A phenylalanine on a loop, set among other aromatic side chains, is the landmark of this site on the molybdopterin synthase sulfur carrier subunit from Alphaproteobacteria. The binder is a helical miniprotein of 94 residues. Every structure and effect on binding described here comes from computation, not experiment.

Target sequence: MKIIYFSWVRERIGINHEIINLPKDINNIEKLLDFLSHKGSGYKDALSNKKVLKFSVNFEFVDITHKIKNDDEIAIFPPVTGG

Starting binder: NPKADAFWDRLMAELEELSRELSEEGLSTREINRPFMEIYDENAPAAEAILAEAPEMTEEEVDERLEKVKSKILKEVKKLLKKLLKKVRKKRKQ

The predicted pose of the binder on its target:
Amino acid sequence: MKIIYFSWVRERIGINHEIINLPKDINNIEKLLDFLSHKGSGYKDALSNKKVLKFSVNFEFVDITHKIKNDDEIAIFPPVTGG
Amino acid sequence: NPKADAFWDRLMAELEELSRELSEEGLSTREINRPFMEIYDENAPAAEAILAEAPEMTEEEVDERLEKVKSKILKEVKKLLKKLLKKVRKKRKQ
Repeated sequence: MKIIYFSWVRERIGINHEIINLPKDINNIEKLLDFLSHKGSGYKDALSNKKVLKFSVNFEFVDITHKIKNDDEIAIFPPVTGG
Repeated sequence: NPKADAFWDRLMAELEELSRELSEEGLSTREINRPFMEIYDENAPAAEAILAEAPEMTEEEVDERLEKVKSKILKEVKKLLKKLLKKVRKKRKQ
């Protein structure tokens, strides 16, 4: 699975993309965010407020409940925040 | 932040309209949305700066400046996608 990070999500995580093997028990974006959040403090900082984040799966904009599989390409990015 | 949410929503609504038009002409969702995300990423800091200064501006000034950023994003996306569409059409003809 390829994951692309944009804007302040990229800055807090410290990388612009990564490739992972998706664990079999992770089948939607919300569970993916929980998994990624445990990789480090930058991930936790970027991904903890799930309500503000926007997502794409294979470049289609989707909500946080969208199903995922290991061959998907995921983008995680914020709206502009104003502050 | 209501203005930040509105900026995203208005931008997405215009992207969706553009996507319908260009998908009928043969561009895939990936071919449309990938350049949009990159151009959005390049221009999002300008919108964030406007929103950070909003308490010192009138509501009309904030709206006008945010509209300029949105219009710039959409203009750049349209220009790039129309070039890509010409390239795709030329390949099909050959």

That landmark is target Phe59, with Phe6, Phe61 and Phe77 nearby. The binder lays its second helix across this patch and on toward target Val80, with support from its first helix. Each variant is compared with the parent, the best design so far, and all substitutions are in the binder.

What do N33L, D41N and E48L do to the second helix? The variant is predicted to bind far worse, and the model cannot place it reliably. In the parent, Asn33 hydrogen-bonds to the backbone of target Phe59, Asp41 forms a salt bridge with target Arg10, and Glu48 rests on target Val80. Leucine cannot make that hydrogen bond and asparagine has no charge, so either loss could matter.

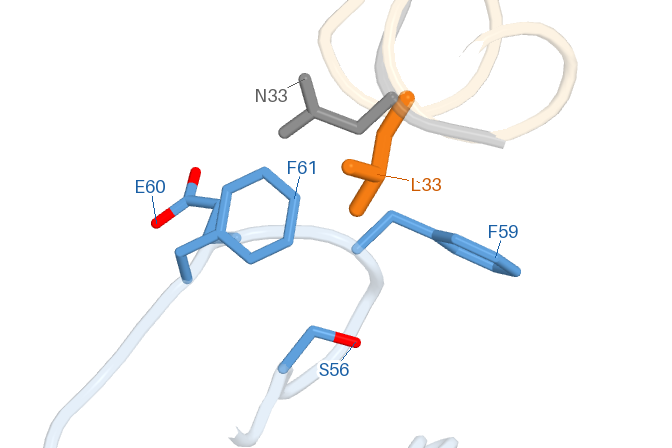
N33L overlaid on the parent's pose near target Phe59 and Phe61, with the old side chain gray, the new one orange and target residues blue. These views use one predicted model apiece and draw its polar contacts as dashes; the text goes by what most predictions agree on, which may be fewer bonds.

How do T29I, R30L and E48D fare in the same helix? They come out behind in the prediction, with no dependable binding geometry. Thr29 only grazes the target, but Arg30 lies against target Phe59 and Glu48 against target Val80. The shorter replacements at 30 and 48 may fall short of those partners.

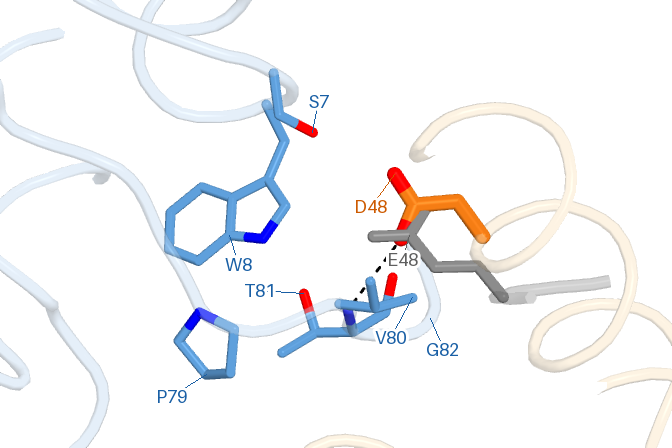
E48D near target Ser7, Trp8 and Val80.

What follows from N1V, E48R and A52L? The set is predicted to be strongly deleterious, and its placement is uncertain. The parent's Asn1 and Ala52 merely brush target Gly82. Reversing the charge at 48, beside target Val80, is one possible cause, and added bulk at 52 is another.

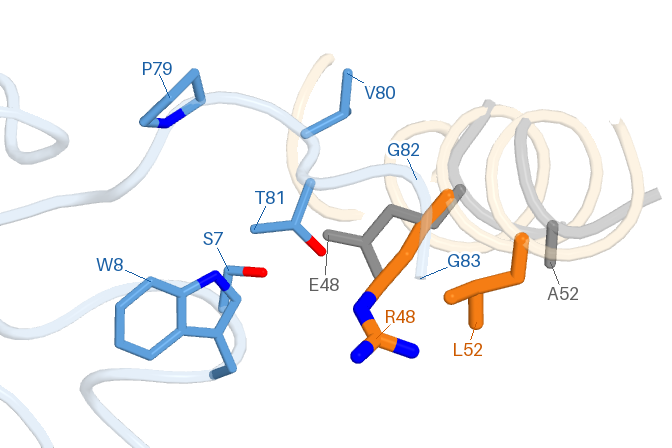
E48R and A52L overlaid on the parent's pose near target Trp8, Val80 and Gly82.

Where do R34K, M37L and A44M leave the design? It is predicted to bind better and becomes the parent. Lys34 stays against target Phe59 but gives up arginine's salt bridge to target Glu73. Leu37 keeps methionine's contacts with target Phe6, Phe59 and Phe61 and adds Phe77. Met44 reaches target Ser7, Pro78 and Val80, where alanine only skimmed Val80. Fuller nonpolar packing plausibly outweighs the lost ion pair, though no single substitution can take the credit.

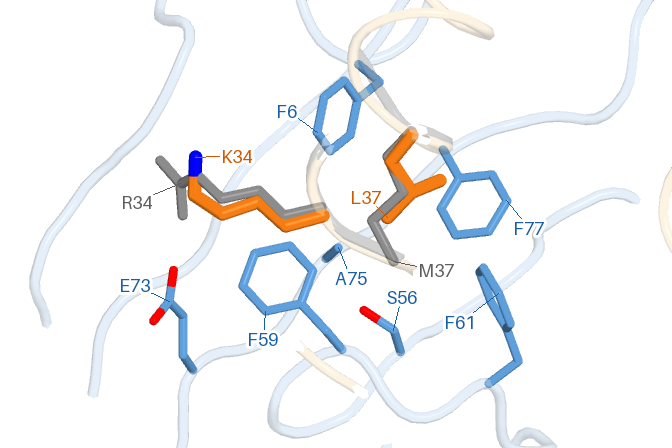
M37L and R34K among target Phe6, Phe59, Phe61, Glu73 and Phe77.

What about L37D, M44A and A47I? This variant falls far behind in the prediction, and no trustworthy complex emerges. Aspartate puts a charge where Leu37 sits among the target's phenylalanines, which is likely to be costly. Alanine also removes the reach of Met44, while isoleucine adds bulk where Ala47 already meets target Val80.

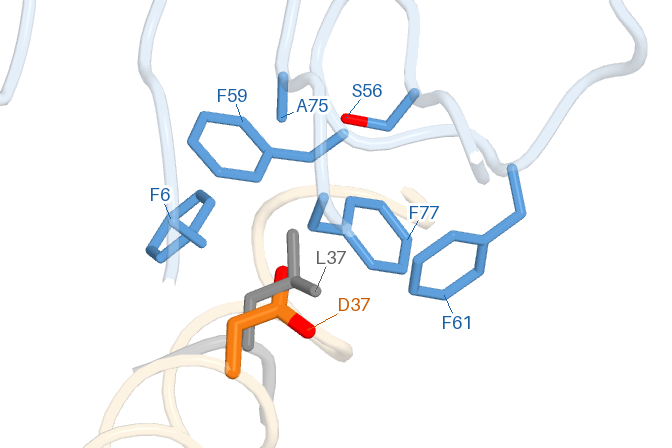
L37D overlaid on the parent's pose among target Phe6, Phe59, Phe61 and Phe77.

How does the second helix respond to T29L with L51T? The pair is predicted to be strongly beneficial and is carried forward. Thr29 lies against target Glu60, and Leu29 adds Phe59, a natural partner for a nonpolar side chain. Leu51 covers target Val80, Thr81 and Gly82, whereas Thr51 just grazes Thr81.

Elsewhere, binder Asp5 gains a salt bridge to target Lys54, Ala4 meets target Pro79, and Glu48 hydrogen-bonds to the backbone of target Trp8, while Leu15 leaves target Phe61. The binder seems to settle differently, and either substitution could be responsible.

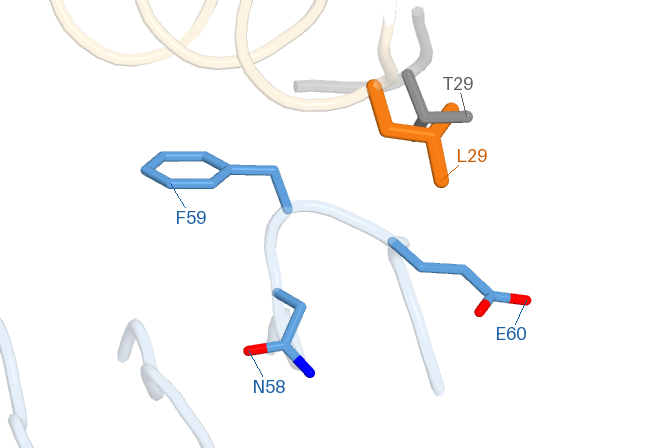
T29L beside target Asn58, Phe59 and Glu60.

What happens when D5E and D41E each lengthen an acidic side chain? The variant is predicted to bind much worse, with no reliable placement. Asp5, in the binder's opening loop, pairs with target Lys54. Asp41 touches target Phe6, hydrogen-bonds to the side chain and backbone of Ser7, and pairs with Arg10. Since both charges are preserved, the result suggests that length matters at one or both positions.

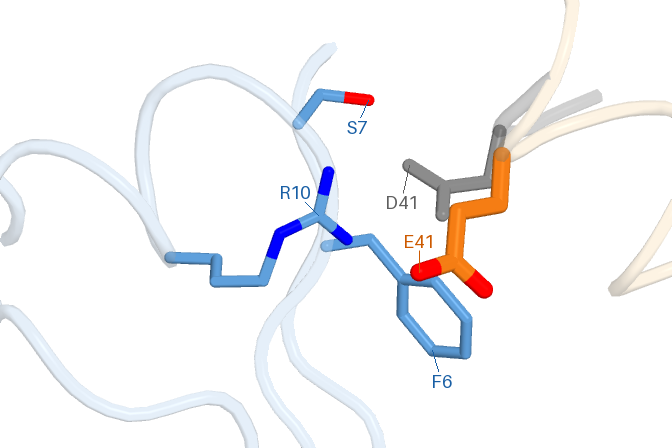
D41E overlaid on the parent's pose near target Phe6, Ser7 and Arg10.

What is the effect of K3E, Y40I and D41H? It is predicted to be severely deleterious, leaving the binding geometry unresolved. Lys3 has no lasting target contact. Tyr40, however, lies on target Phe77, Pro79 and Val80 and hydrogen-bonds to the backbone of Pro78 and Val80. Isoleucine has neither its ring nor its hydroxyl, and histidine at 41 lacks the negative charge that suits target Arg10.

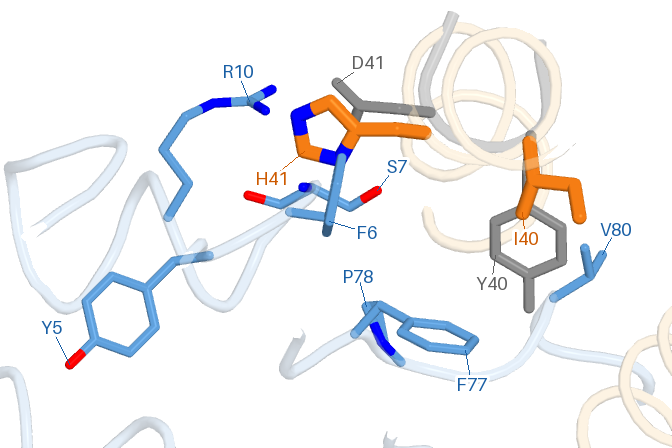
D41H and Y40I overlaid on the parent's pose near target Ser7, Arg10, Phe77 and Val80.

How do K3L and F7Y, near the binder's N terminus, compare with the parent? They come out far behind in the prediction. Position 3 stays clear of the target either way. Phe7, in the first helix, rests on target Val80, and Tyr7 loses that contact here. The added hydroxyl may suit this nonpolar spot poorly.

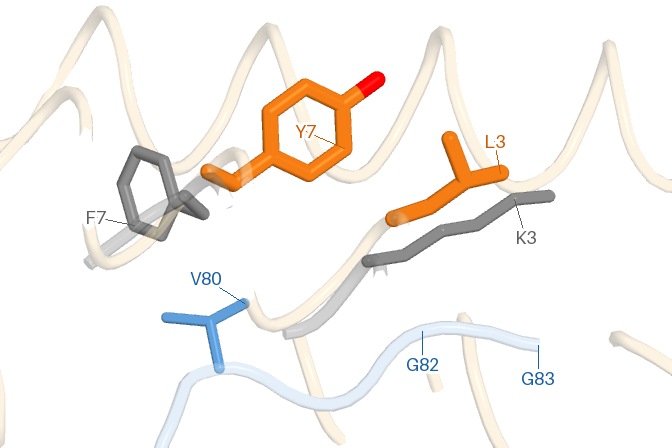
F7Y and K3L near target Val80, Gly82 and Gly83.

And Y40H with T51S? The pair is predicted to be neutral, so the parent stays. His40 keeps target Pro79 and Val80, including the backbone hydrogen bond to Val80, but loses Phe77 and the bond to Pro78. Ser51 drops threonine's faint contact with target Thr81. Binder Ile73 now meets target Val80, while Ala4 and Glu48 release target Pro79 and Trp8, respectively. A smaller ring that can still donate a hydrogen bond appears able to do much of tyrosine's job.

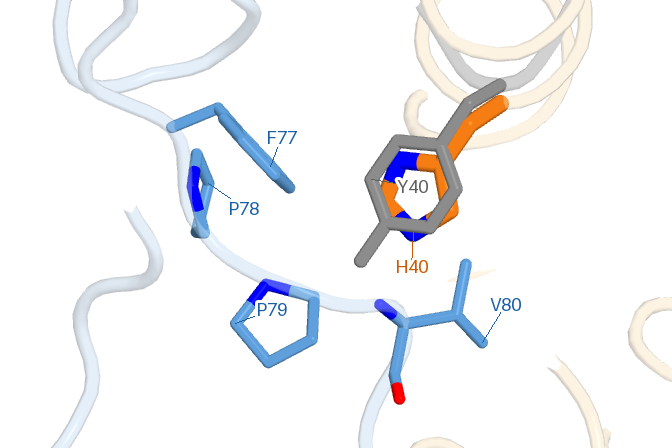
Y40H beside target Phe77, Pro78, Pro79 and Val80.

What comes of R30L and F36R in the second helix? Predicted binding is far worse, and the model finds no convincing arrangement. In this parent, Arg30 both lies on target Phe59 and pairs with Glu73, while Phe36 meets target Phe61. The substitutions remove a charge that has a partner and introduce one against an aromatic ring, and either could be harmful.

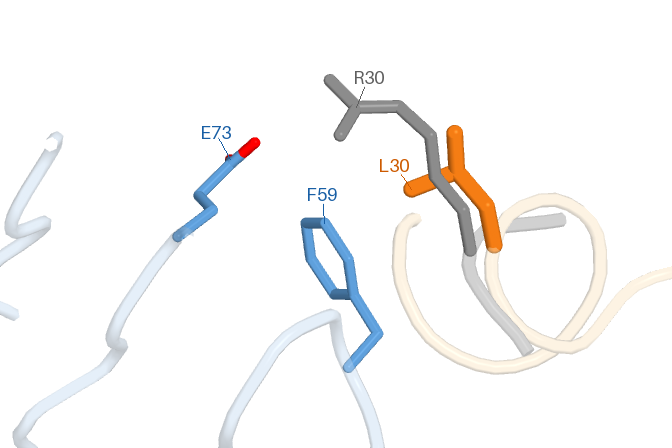
R30L overlaid on the parent's pose near target Phe59 and Glu73.

How do N1R, N33D and I73L perform? They are predicted to be highly deleterious, with the binder's position left in doubt. Asn1 and the third helix's Ile73 hardly reach the target, which points suspicion at position 33. Aspartate resembles asparagine in shape, but it cannot donate a side-chain hydrogen bond to the backbone of target Phe59, and it brings a charge up to Phe61.

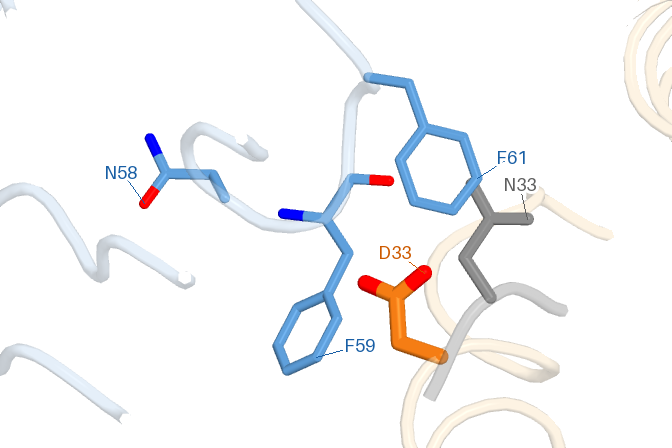
N33D overlaid on the parent's pose near target Asn58, Phe59 and Phe61.

What do A4G and F7L change at the start of the first helix? The variant is predicted to bind worse. Ala4 meets target Pro79 and Phe7 meets Val80, but their replacements only skim Val80. Binder Glu48 also loses its hydrogen bond to the backbone of target Trp8. The smaller residues probably leave this target loop less well covered.

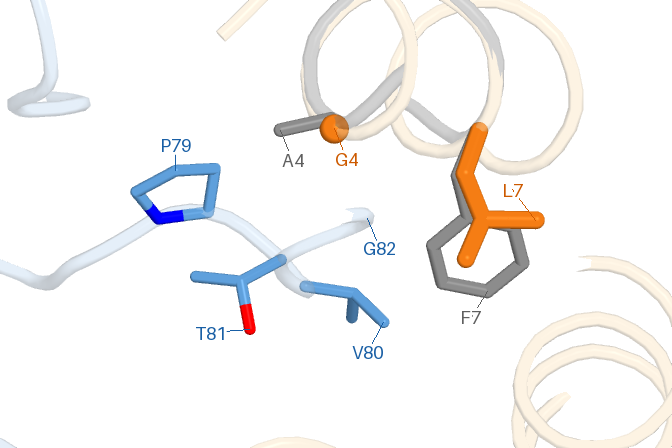
A4G and F7L near target Pro79, Val80 and Thr81.

Where do R30A, L37G and E48L rank? They land far behind in the prediction, without a credible bound structure. Ala30 cannot pair with target Glu73, Gly37 offers the target's phenylalanines no side chain, and Leu48 cannot replace glutamate's hydrogen bond to target Trp8. Glycine may also loosen the helix, so there are several possible causes.

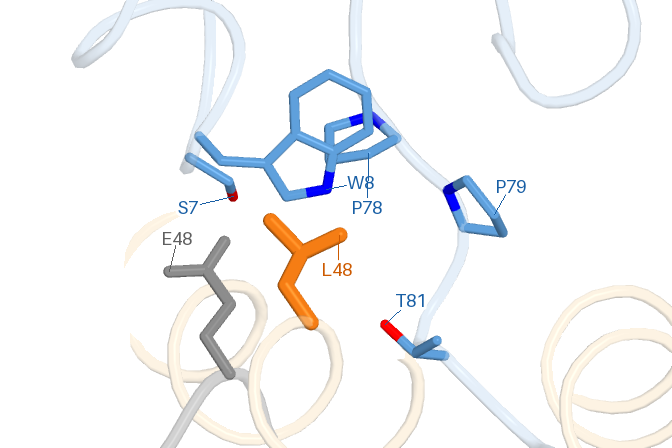
E48L overlaid on the parent's pose near target Ser7, Trp8 and Pro78.

What results from N1E at the N terminus and E16D in the first helix? The variant comes out ahead in the prediction and becomes the parent. Asn1 brushes target Thr81 and Gly83, whereas Glu1 makes no lasting contact, and neither residue at 16 engages the target. The contacts do not explain this gain.

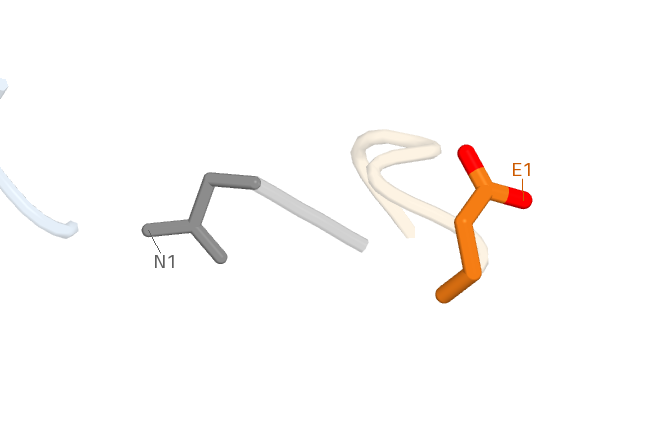
N1E, with the old binder overlaid on the new pose and no target residue close enough to draw.

How do the conservative substitutions F7Y and L37M fare? They are predicted to be strongly deleterious. This time Tyr7 keeps its contact with target Val80. Met37 holds target Phe6, Phe59 and Phe61 but misses Phe77, just as in the starting binder. Binder Asp41 gains a hydrogen bond to target Ser7 while Glu48 loses one. Leucine may fit the aromatic patch better, but F7Y also appears in an earlier losing variant, so the blame cannot be assigned.

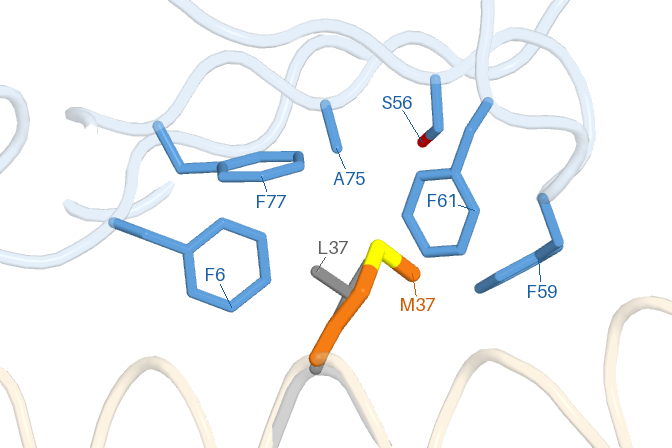
L37M among target Phe6, Phe59, Phe61 and Phe77.

What do F36L and E48K do? The variant is predicted to bind far worse. Leu36 still meets target Phe61, though with a smaller side chain. Glu48 hydrogen-bonds to target Ser7 and the backbone of Trp8 and lies against Trp8. Lys48 trades all this for a salt bridge with target Glu11, which apparently does not make up for what the two substitutions remove.

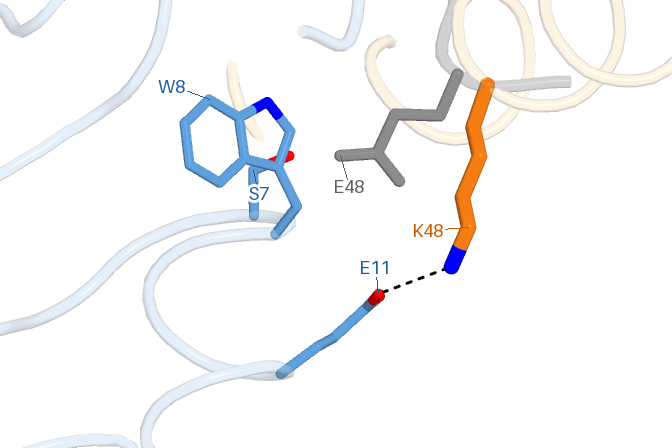
E48K near target Ser7, Trp8 and Glu11.

The best design overall is the N1E and E16D variant, which also carries T29L, R34K, M37L, A44M and L51T. It is predicted to bind far better than the starting binder, and its interface is modelled with confidence.

Final binder: EPKADAFWDRLMAELDELSRELSEEGLSLREINKPFLEIYDENMPAAEAITAEAPEMTEEEVDERLEKVKSKILKEVKKLLKKLLKKVRKKRKQ

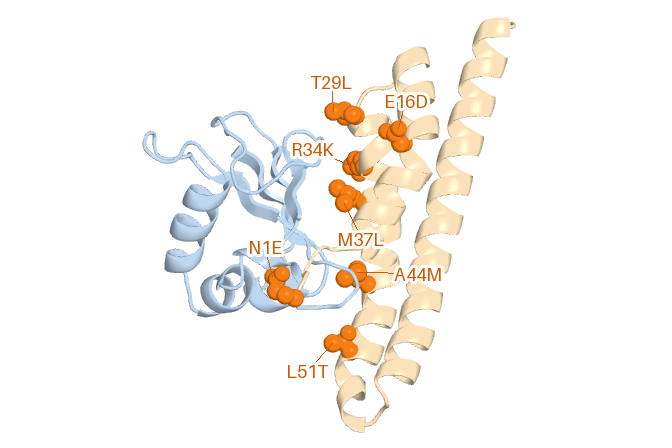
The final complex, with the target pale blue, the binder pale orange and side chains that differ from the start as orange spheres.

The predictions favor close, largely nonpolar coverage of the target's aromatic patch: binder Leu37 among the phenylalanines, Leu29 on target Phe59, and binder Phe36, Trp8 and Met12 on target Phe61. Around target Val80, they favor binder Phe7, Met44 and a hydrogen-bonding ring at 40, either tyrosine or histidine. A small side chain suffices at 51.

The favored polar anchors are binder Asn33 on the backbone of target Phe59, Asp41 at target Ser7 and Arg10, Glu48 at target Ser7 and Trp8, Arg30 at target Glu73, and Asp5 at target Lys54. Every variant here combines substitutions, so each preference is an inference. Within that limit, the predictions argue against putting charges at 36 or 37, replacing Phe7, or altering these anchors, even with similar residues.